# Mutating a minibinder against polyketide cyclase

Target, polyketide cyclase: MESVSVTRTFDADPETVRDAMADVQPFMAAAGFDETRVDGDDLTIVNGFGLAAIELSLTIVDRDDVELAYEQDEGIFEEMWTTYEVAAEDGGTRVTATTEFQLDVAVVGAVLDATVIKRQRRRELTKQFDWLESNLT

Starting binder: SDEEILARYMRELREAFEILDRFIRENEGDDSPAAERMYKLLFNALLVALDPVVRQRRRIRRKRAANGGGGAAQ

Structure prediction before any mutation:
Amino acid sequence: MESVSVTRTFDADPETVRDAMADVQPFMAAAGFDETRVDGDDLTIVNGFGLAAIELSLTIVDRDDVELAYEQDEGIFEEMWTTYEVAAEDGGTRVTATTEFQLDVAVVGAVLDATVIKRQRRRELTKQFDWLESNLT
Amino acid sequence: SDEEILARYMRELREAFEILDRFIRENEGDDSPAAERMYKLLFNALLVALDPVVRQRRRIRRKRAANGGGGAAQ
Repeated sequence: MESVSVTRTFDADPETVRDAMADVQPFMAAAGFDETRVDGDDLTIVNGFGLAAIELSLTIVDRDDVELAYEQDEGIFEEMWTTYEVAAEDGGTRVTATTEFQLDVAVVGAVLDATVIKRQRRRELTKQFDWLESNLT
Repeated sequence: SDEEILARYMRELREAFEILDRFIRENEGDDSPAAERMYKLLFNALLVALDPVVRQRRRIRRKRAANGGGGAAQ
């Protein structure tokens, strides 16, 4: 199981931050996916190259002490989930985004180091925080 | 053989992912639109190329689970 975590402090109270994150479609799209679709608790992410595409089917789930959580139902990972924790901090709000994922062990051993995936995921989460900052003012 | 072809495909994918990873590290801080687009296209292309390997391994696992369920006559 691999883990990626990004933390940022925002100059807004926690409820303002939660309200911005509640706009799930643009918040998820901010990560830079080619397509993002939200239908209730069903979340779909598409990334393409030419005529081919990779689709992740995710479900938004309810988890204690986090503002937003989702996990993969169908996609390239053996398993994946992401949580966004929102916590009050002196003068503002700290948001911690954590993704945990697993690839097929034969793929990891033979094809790629998880580091490439971790870097890409960190970029995606950072872009979401950039969007969040832009939408708090 | 099919096995040799698959093994070579996987080695080439591994090399491509390592090259991409090195390129990203060597170009950290370049956030120009062109660099961003290039990284995304290359990463997407490599994931698309990886997908058949992942799918094939899942087919094998699903087939073995179904045969194991049908073959568990002990």

All structures and binding outcomes here are computed, and none is measured by experiment.

## 1. Binder positions 2, 17 and 21

Q: Is the binder predicted to bind worse after mutating aspartate 2 to glutamate, phenylalanine 17 to histidine and aspartate 21 to threonine?

A: No, it is predicted to bind better, and becomes the baseline. All three sit in the first helix. His17 packs on target Val111 and Leu112 as phenylalanine did, and its polar ring adds a hydrogen bond to the backbone of target Asp113. Thr21 gives up a salt bridge with target Arg119, and position 2 makes no steady contact. The new hydrogen bond may help, but no mutation is isolated.

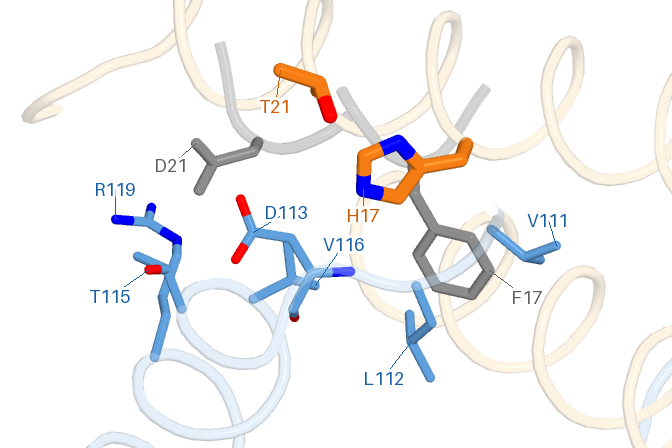
Phenylalanine 17 to histidine and aspartate 21 to threonine near target Val111, Asp113 and Arg119, with old side chains gray, new ones orange and target residues blue. Dashes in these pictures mark polar contacts in a single prediction; the discussion ignores those that don't recur across predictions.

## 2. Binder positions 43 and 58

Q: Do phenylalanine 43 to histidine and arginine 58 to phenylalanine increase predicted binding, decrease it or leave it unchanged?

A: They decrease it greatly, and the mutant cannot be placed reliably on the target. Both lie in the second helix. In the baseline, Phe43 rests against target Val116, Ile117 and Gln120, while Arg58 pairs with target Glu78 and hydrogen-bonds to the loop backbone from Gly75 to Phe77. Losing either the greasy ring or the charged hydrogen-bond donor could be responsible.

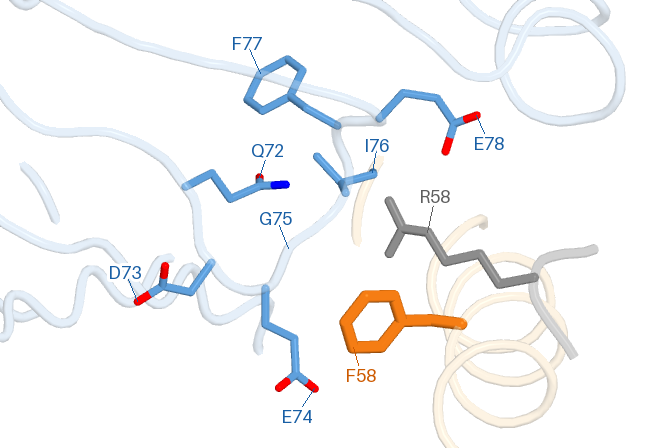
Arginine 58 to phenylalanine beside target Gly75, Ile76, Phe77 and Glu78.

## 3. Binder positions 17, 40 and 43

Q: Are histidine 17 to phenylalanine, lysine 40 to arginine and phenylalanine 43 to isoleucine tolerated without loss of predicted affinity?

A: No, predicted affinity drops. Phe17 cannot hydrogen-bond to target Asp113. Arg40 keeps the salt bridge with target Asp34 but loses the bond to the Gly32 backbone, and the smaller Ile43 no longer reaches target Ile117. Any of these losses may contribute.

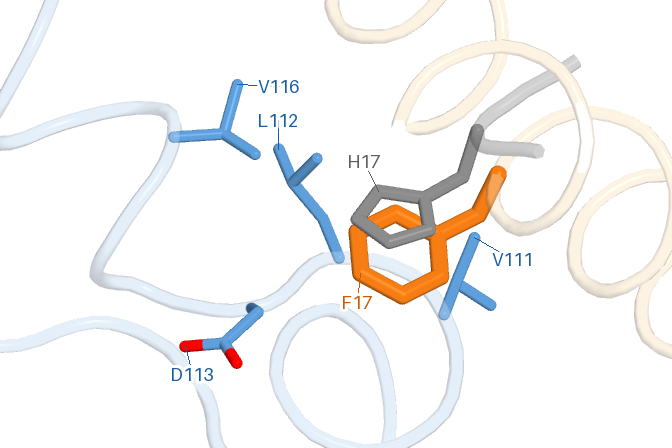
Histidine 17 to phenylalanine beside target Val111, Leu112 and Asp113.

## 4. Binder positions 13 and 50

Q: Where does a mutant with leucine 13 to isoleucine and leucine 50 to aspartate rank against the baseline in predicted binding?

A: Far below it. Ile13 still touches target Val111. Leu50 lay against target Ile76, Val107 and Val111, whereas Asp50 meets Val111 and Leu112. Putting a charge among these hydrophobic side chains is the likelier cause.

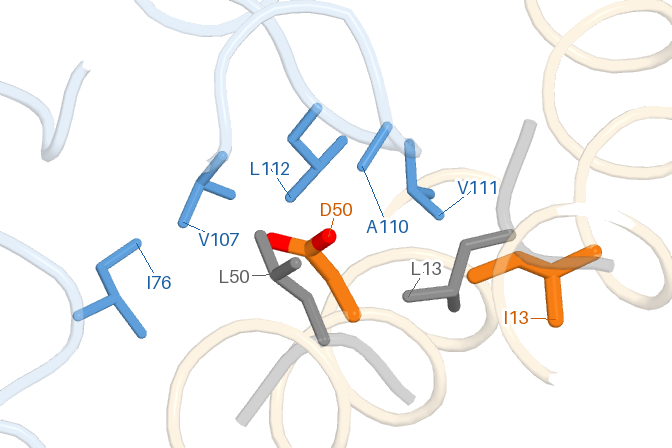
Leucine 50 to aspartate and leucine 13 to isoleucine near target Ile76, Val107 and Val111.

## 5. Binder positions 36, 39 and 51

Q: Is the binder predicted to bind worse after glutamate 36 to aspartate, tyrosine 39 to glutamine and aspartate 51 to methionine?

A: Yes, it is predicted to bind worse. Asp36 retains salt bridges with target Arg123 and Lys127. Gln39 keeps the hydrogen bond to target Gln120 but loses the ring's packing against it. Met51 adds target Gly75 and Ile76 to the existing Ile54 contact. The contacts reveal no clear culprit.

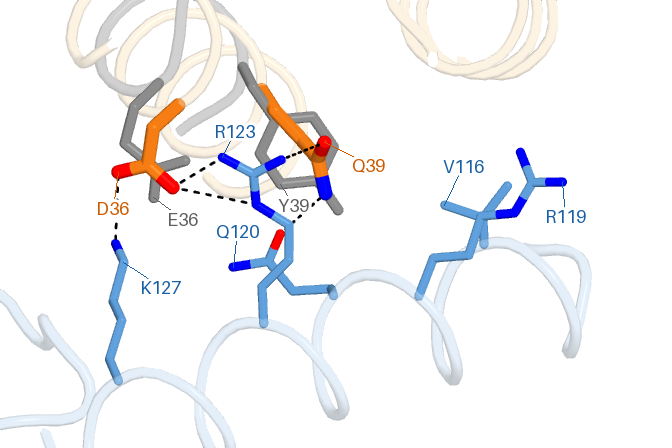
Tyrosine 39 to glutamine and glutamate 36 to aspartate facing target Gln120, Arg123 and Lys127.

## 6. Binder positions 36 and 57

Q: How would you classify the effect of glutamate 36 to aspartate and arginine 57 to aspartate on predicted binding?

A: Essentially unchanged, so the baseline stays. Asp36 again holds both salt bridges, suggesting that either acid serves. Asp57 replaces a salt bridge to target Asp104 with a nearby like charge and touches target Val107. That bridge appears dispensable.

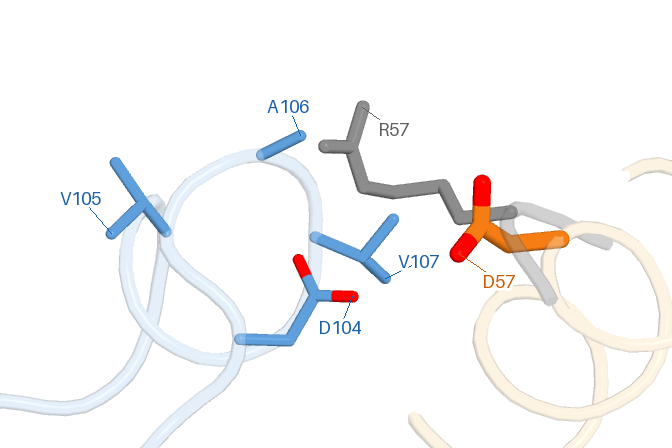
Arginine 57 to aspartate beside target Asp104, Ala106 and Val107.

## 7. Binder positions 52 and 72

Q: Can the binder take proline 52 to serine and alanine 72 to proline without losing predicted affinity?

A: Yes, predicted affinity even improves greatly, and this mutant becomes the baseline. Neither position contacts the target steadily, before or after. Position 52 is in the second helix and 72 is in the tail. Proline lacks the backbone NH that helices use for hydrogen bonding, so serine may let the binding helix settle better, though the two mutations are not separated. Elsewhere, binder Asn44 gains a hydrogen bond to target Asp34.

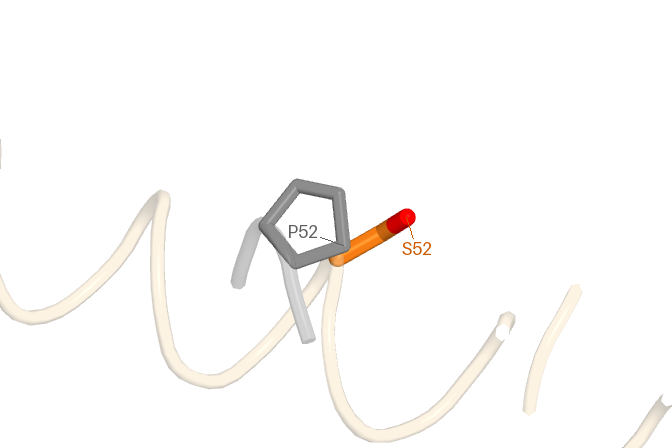
Proline 52 to serine, with no target residue close enough to be drawn.

## 8. Binder positions 10, 34 and 64

Q: How does a mutant with methionine 10 to glutamate, alanine 34 to glutamate and arginine 64 to tyrosine rank in predicted binding?

A: About level with the baseline, which is kept. Glu10 loses methionine's contact with target Val107 but still touches Val111, probably through its carbon stem. Positions 34 and 64, on the second helix, have no steady target partner in either form.

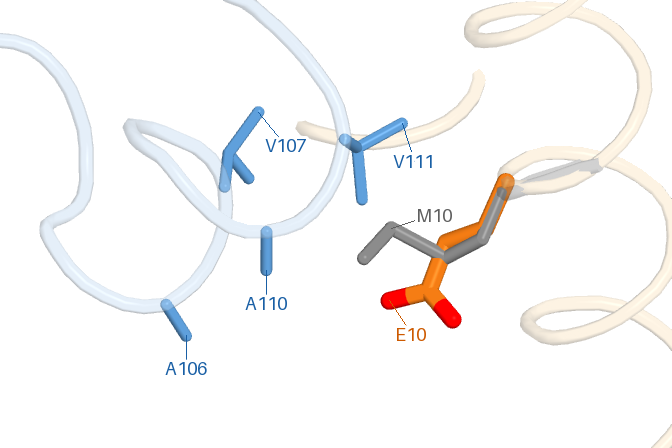
Methionine 10 to glutamate near target Val107 and Val111.

## 9. Binder positions 10 and 63

Q: Is the binder expected to bind worse with methionine 10 to glutamate and lysine 63 to leucine?

A: No, it is expected to bind about the same, and the baseline stands. Glu10 again keeps only target Val111, while neither lysine nor leucine at 63 engages the target. Methionine's extra reach seems to add little.

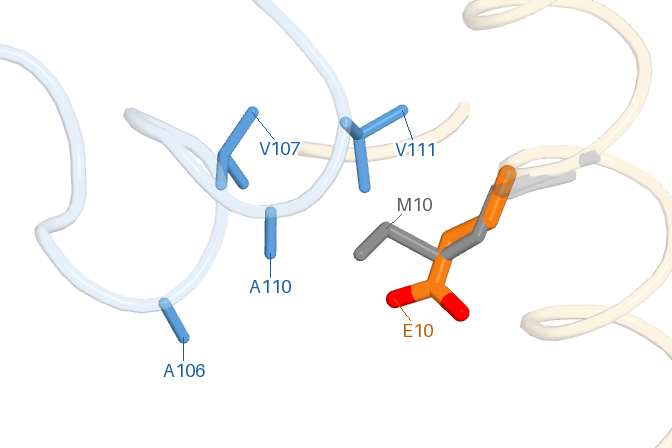
Methionine 10 to glutamate beside the target loop bearing Ala106, Val107 and Val111.

## 10. Binder positions 10, 46 and 64

Q: Is predicted binding increased, decreased or unchanged by methionine 10 to glutamate, leucine 46 to phenylalanine and arginine 64 to tyrosine?

A: Roughly unchanged, and nothing is carried forward. Glu10 and Tyr64 behave as before. Phe46 extends leucine's contact with target Leu112 to Val116 and Ile117. However, binder Phe43 loses target Ile117 and binder His17 loses its backbone hydrogen bond, so gains and losses may cancel.

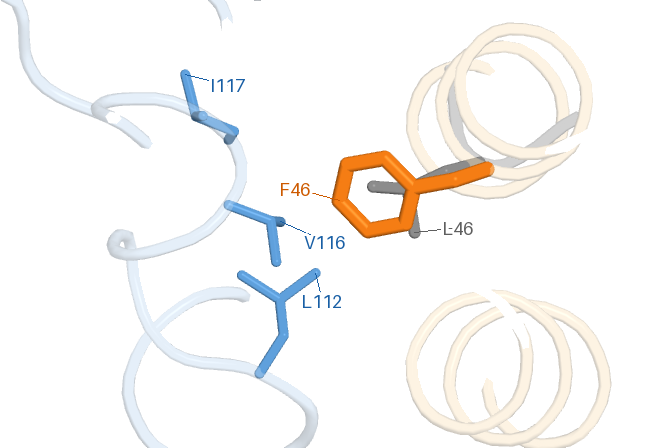
Leucine 46 to phenylalanine against target Leu112, Val116 and Ile117.

## 11. Binder positions 46 and 64

Q: Are leucine 46 to phenylalanine and arginine 64 to tyrosine tolerated, as judged by predicted affinity?

A: Yes, with predicted affinity about unchanged, so the baseline remains. Phe46 trades target Leu112 for Val111, Val116 and Ile117, and Tyr64 finds no steady partner. Binder Met10 and Arg14 both lose target Val111, suggesting that the ring rearranges the packing without improving it.

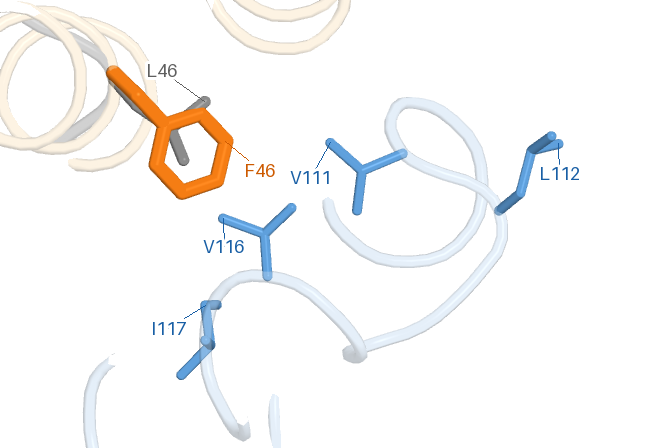
Leucine 46 to phenylalanine among target Val111, Leu112, Val116 and Ile117.

## 12. Binder positions 14, 50 and 58

Q: Where do arginine 14 to histidine, leucine 50 to phenylalanine and arginine 58 to lysine place the binder in predicted binding?

A: Far below the baseline. His14 preserves contact with target Val111. Phe50 adds target Ile76, Leu103 and Val107 to Leu112, though its bulk could crowd them. Lys58 bonds to the target Gly75 backbone but loses Phe77 and the Glu78 salt bridge. Its single amine may be unable to span the partners that arginine's broad tip holds together.

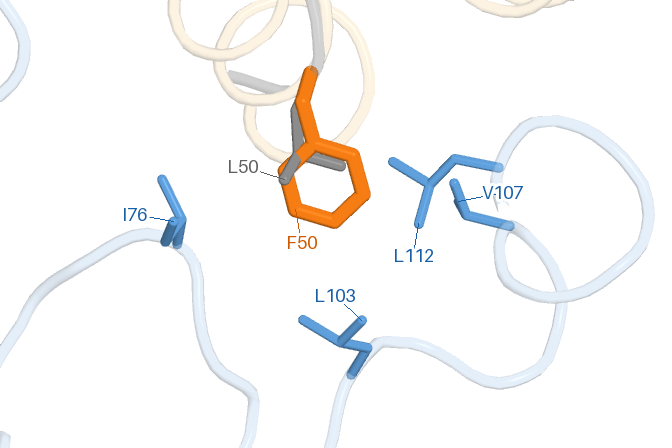
Leucine 50 to phenylalanine among target Ile76, Leu103, Val107 and Leu112.

## 13. Binder positions 17 and 51

Q: Do histidine 17 to tyrosine and aspartate 51 to glutamate make a worse predicted binder?

A: Yes, it is predicted to bind far worse. Tyr17 still hydrogen-bonds to target Asp113, but no longer to its backbone. Glu51 touches target Ile54 and Ile76, as aspartate did. Binder Asn44 loses its bond to target Asp34, so the larger side chains may shift the binder, although the contacts hardly explain so large a drop.

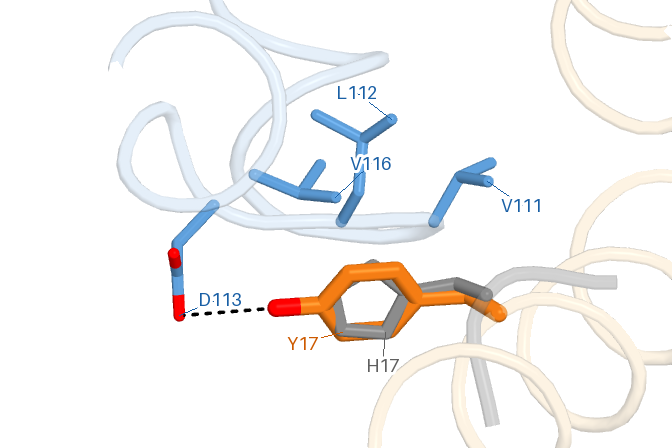
Histidine 17 to tyrosine near target Leu112, Asp113 and Val116.

## 14. Binder positions 24, 46 and 53

Q: Do isoleucine 24 to glutamate, leucine 46 to tyrosine and valine 53 to glutamine raise, lower or preserve predicted binding?

A: They lower it. Glu24 turns packing against target Arg119 into a salt bridge, and Gln53 loses a glancing contact with target Val107. Tyr46 leaves target Leu112, touches Val116 and hydrogen-bonds to Asp113, while binder His17 loses its bond to that residue. Since phenylalanine is tolerated at 46, the hydroxyl is a suspect, but so are the other two mutations.

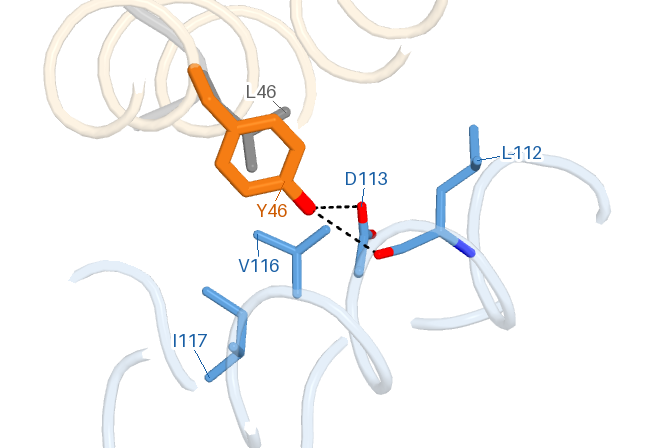
Leucine 46 to tyrosine near target Leu112, Asp113 and Val116.

## 15. Binder positions 10 and 64

Q: Does predicted affinity survive methionine 10 to glutamate and arginine 64 to tyrosine?

A: Yes, predicted affinity is about unchanged, and the baseline is retained. Glu10 keeps target Val111 and loses Val107, with position 64 still out of steady contact. This matches mutant 8, suggesting that its additional mutation at 34 matters little.

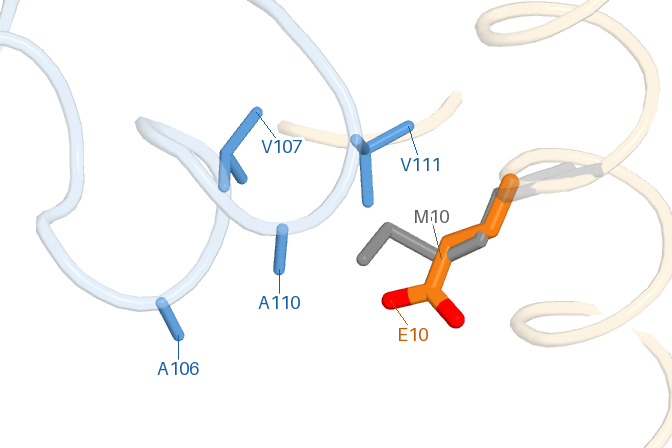
Methionine 10 to glutamate alongside target Val107, Ala110 and Val111.

## 16. Binder positions 41, 43 and 58

Q: How should a mutant with leucine 41 to valine, phenylalanine 43 to threonine and arginine 58 to lysine rank in predicted binding?

A: Far below the baseline. Val41 rests on target Phe49, which leucine only grazed. The small Thr43 touches target Val116 and Gln120 but misses Ile117, and Lys58 holds no steady contact. Every mutant replacing Phe43 or Arg58 has a lower predicted affinity, which points to both, though neither is changed alone.

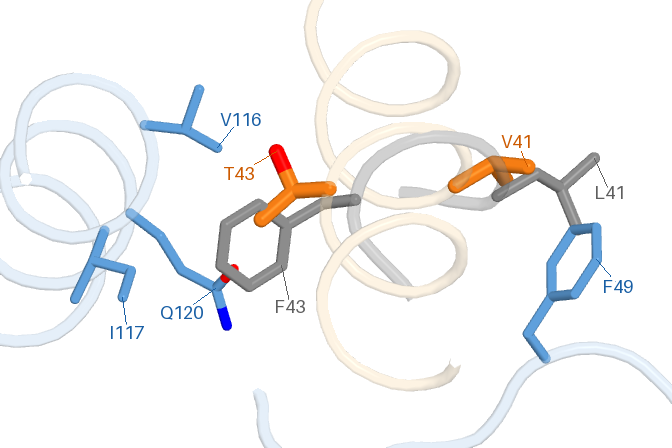
Phenylalanine 43 to threonine and leucine 41 to valine near target Phe49, Val116, Ile117 and Gln120.

## 17. Binder positions 38 and 46

Q: Is the binder predicted to bind worse after methionine 38 to threonine and leucine 46 to phenylalanine?

A: No, it is predicted to bind about the same, so the baseline holds. Position 38 has no steady target contact either way. Phe46 again swaps target Leu112 for Val111, Val116 and Ile117 without evident benefit.

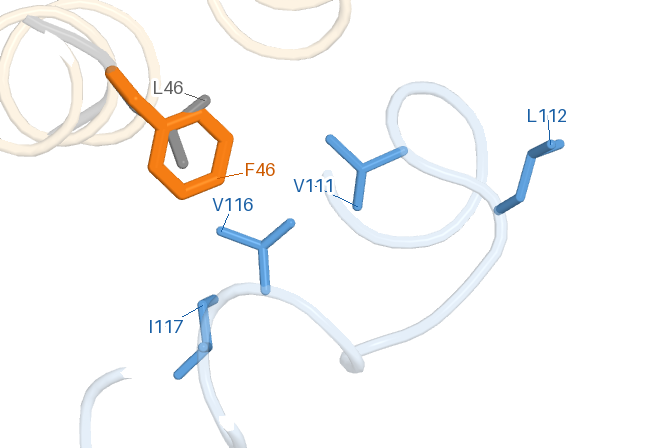
Leucine 46 to phenylalanine facing target Val111, Leu112, Val116 and Ile117.

## What the predictions favor

The best design is mutant 7, predicted to bind far better than the start through a confidently modelled interface. It carries Glu2, His17, Thr21, Ser52 and Pro72.

Final binder: SEEEILARYMRELREAHEILTRFIRENEGDDSPAAERMYKLLFNALLVALDSVVRQRRRIRRKRAANGGGGPAQ

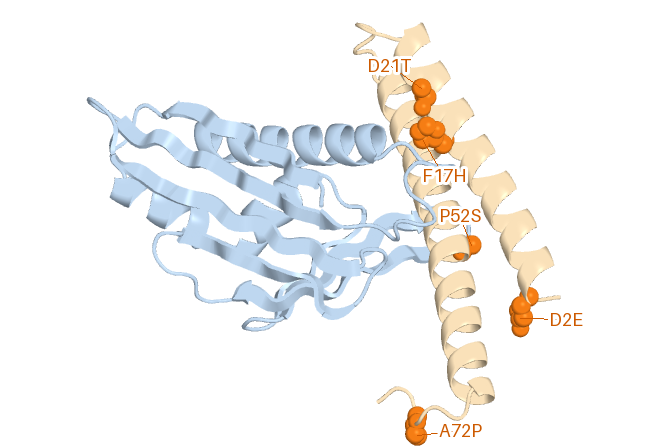
The final complex, with the target pale blue, the binder pale orange and side chains that differ from the start as orange spheres.

The predictions favor a hydrophobic center on the binder, with phenylalanine at 43 against target Ile117, leucine or phenylalanine at 46, and leucine at 50 near target Leu112. Around it they favor histidine at 17 for the target Asp113 backbone, and arginine at 58 for target Glu78 and the adjoining loop. An acid at 36 meets target Arg123 and Lys127, Tyr39 meets target Gln120, and Lys40 and Asn44 meet target Asp34. Serine seems preferable to proline at 52, while positions 10, 34, 38, 57, 63 and 64 look permissive.

Most mutations are tested in groups, so the cautions are inferences. The predictions argue against replacing Phe43 or Arg58, against aspartate or phenylalanine at 50, against tyrosine at 46, and against larger side chains at 17 or 51.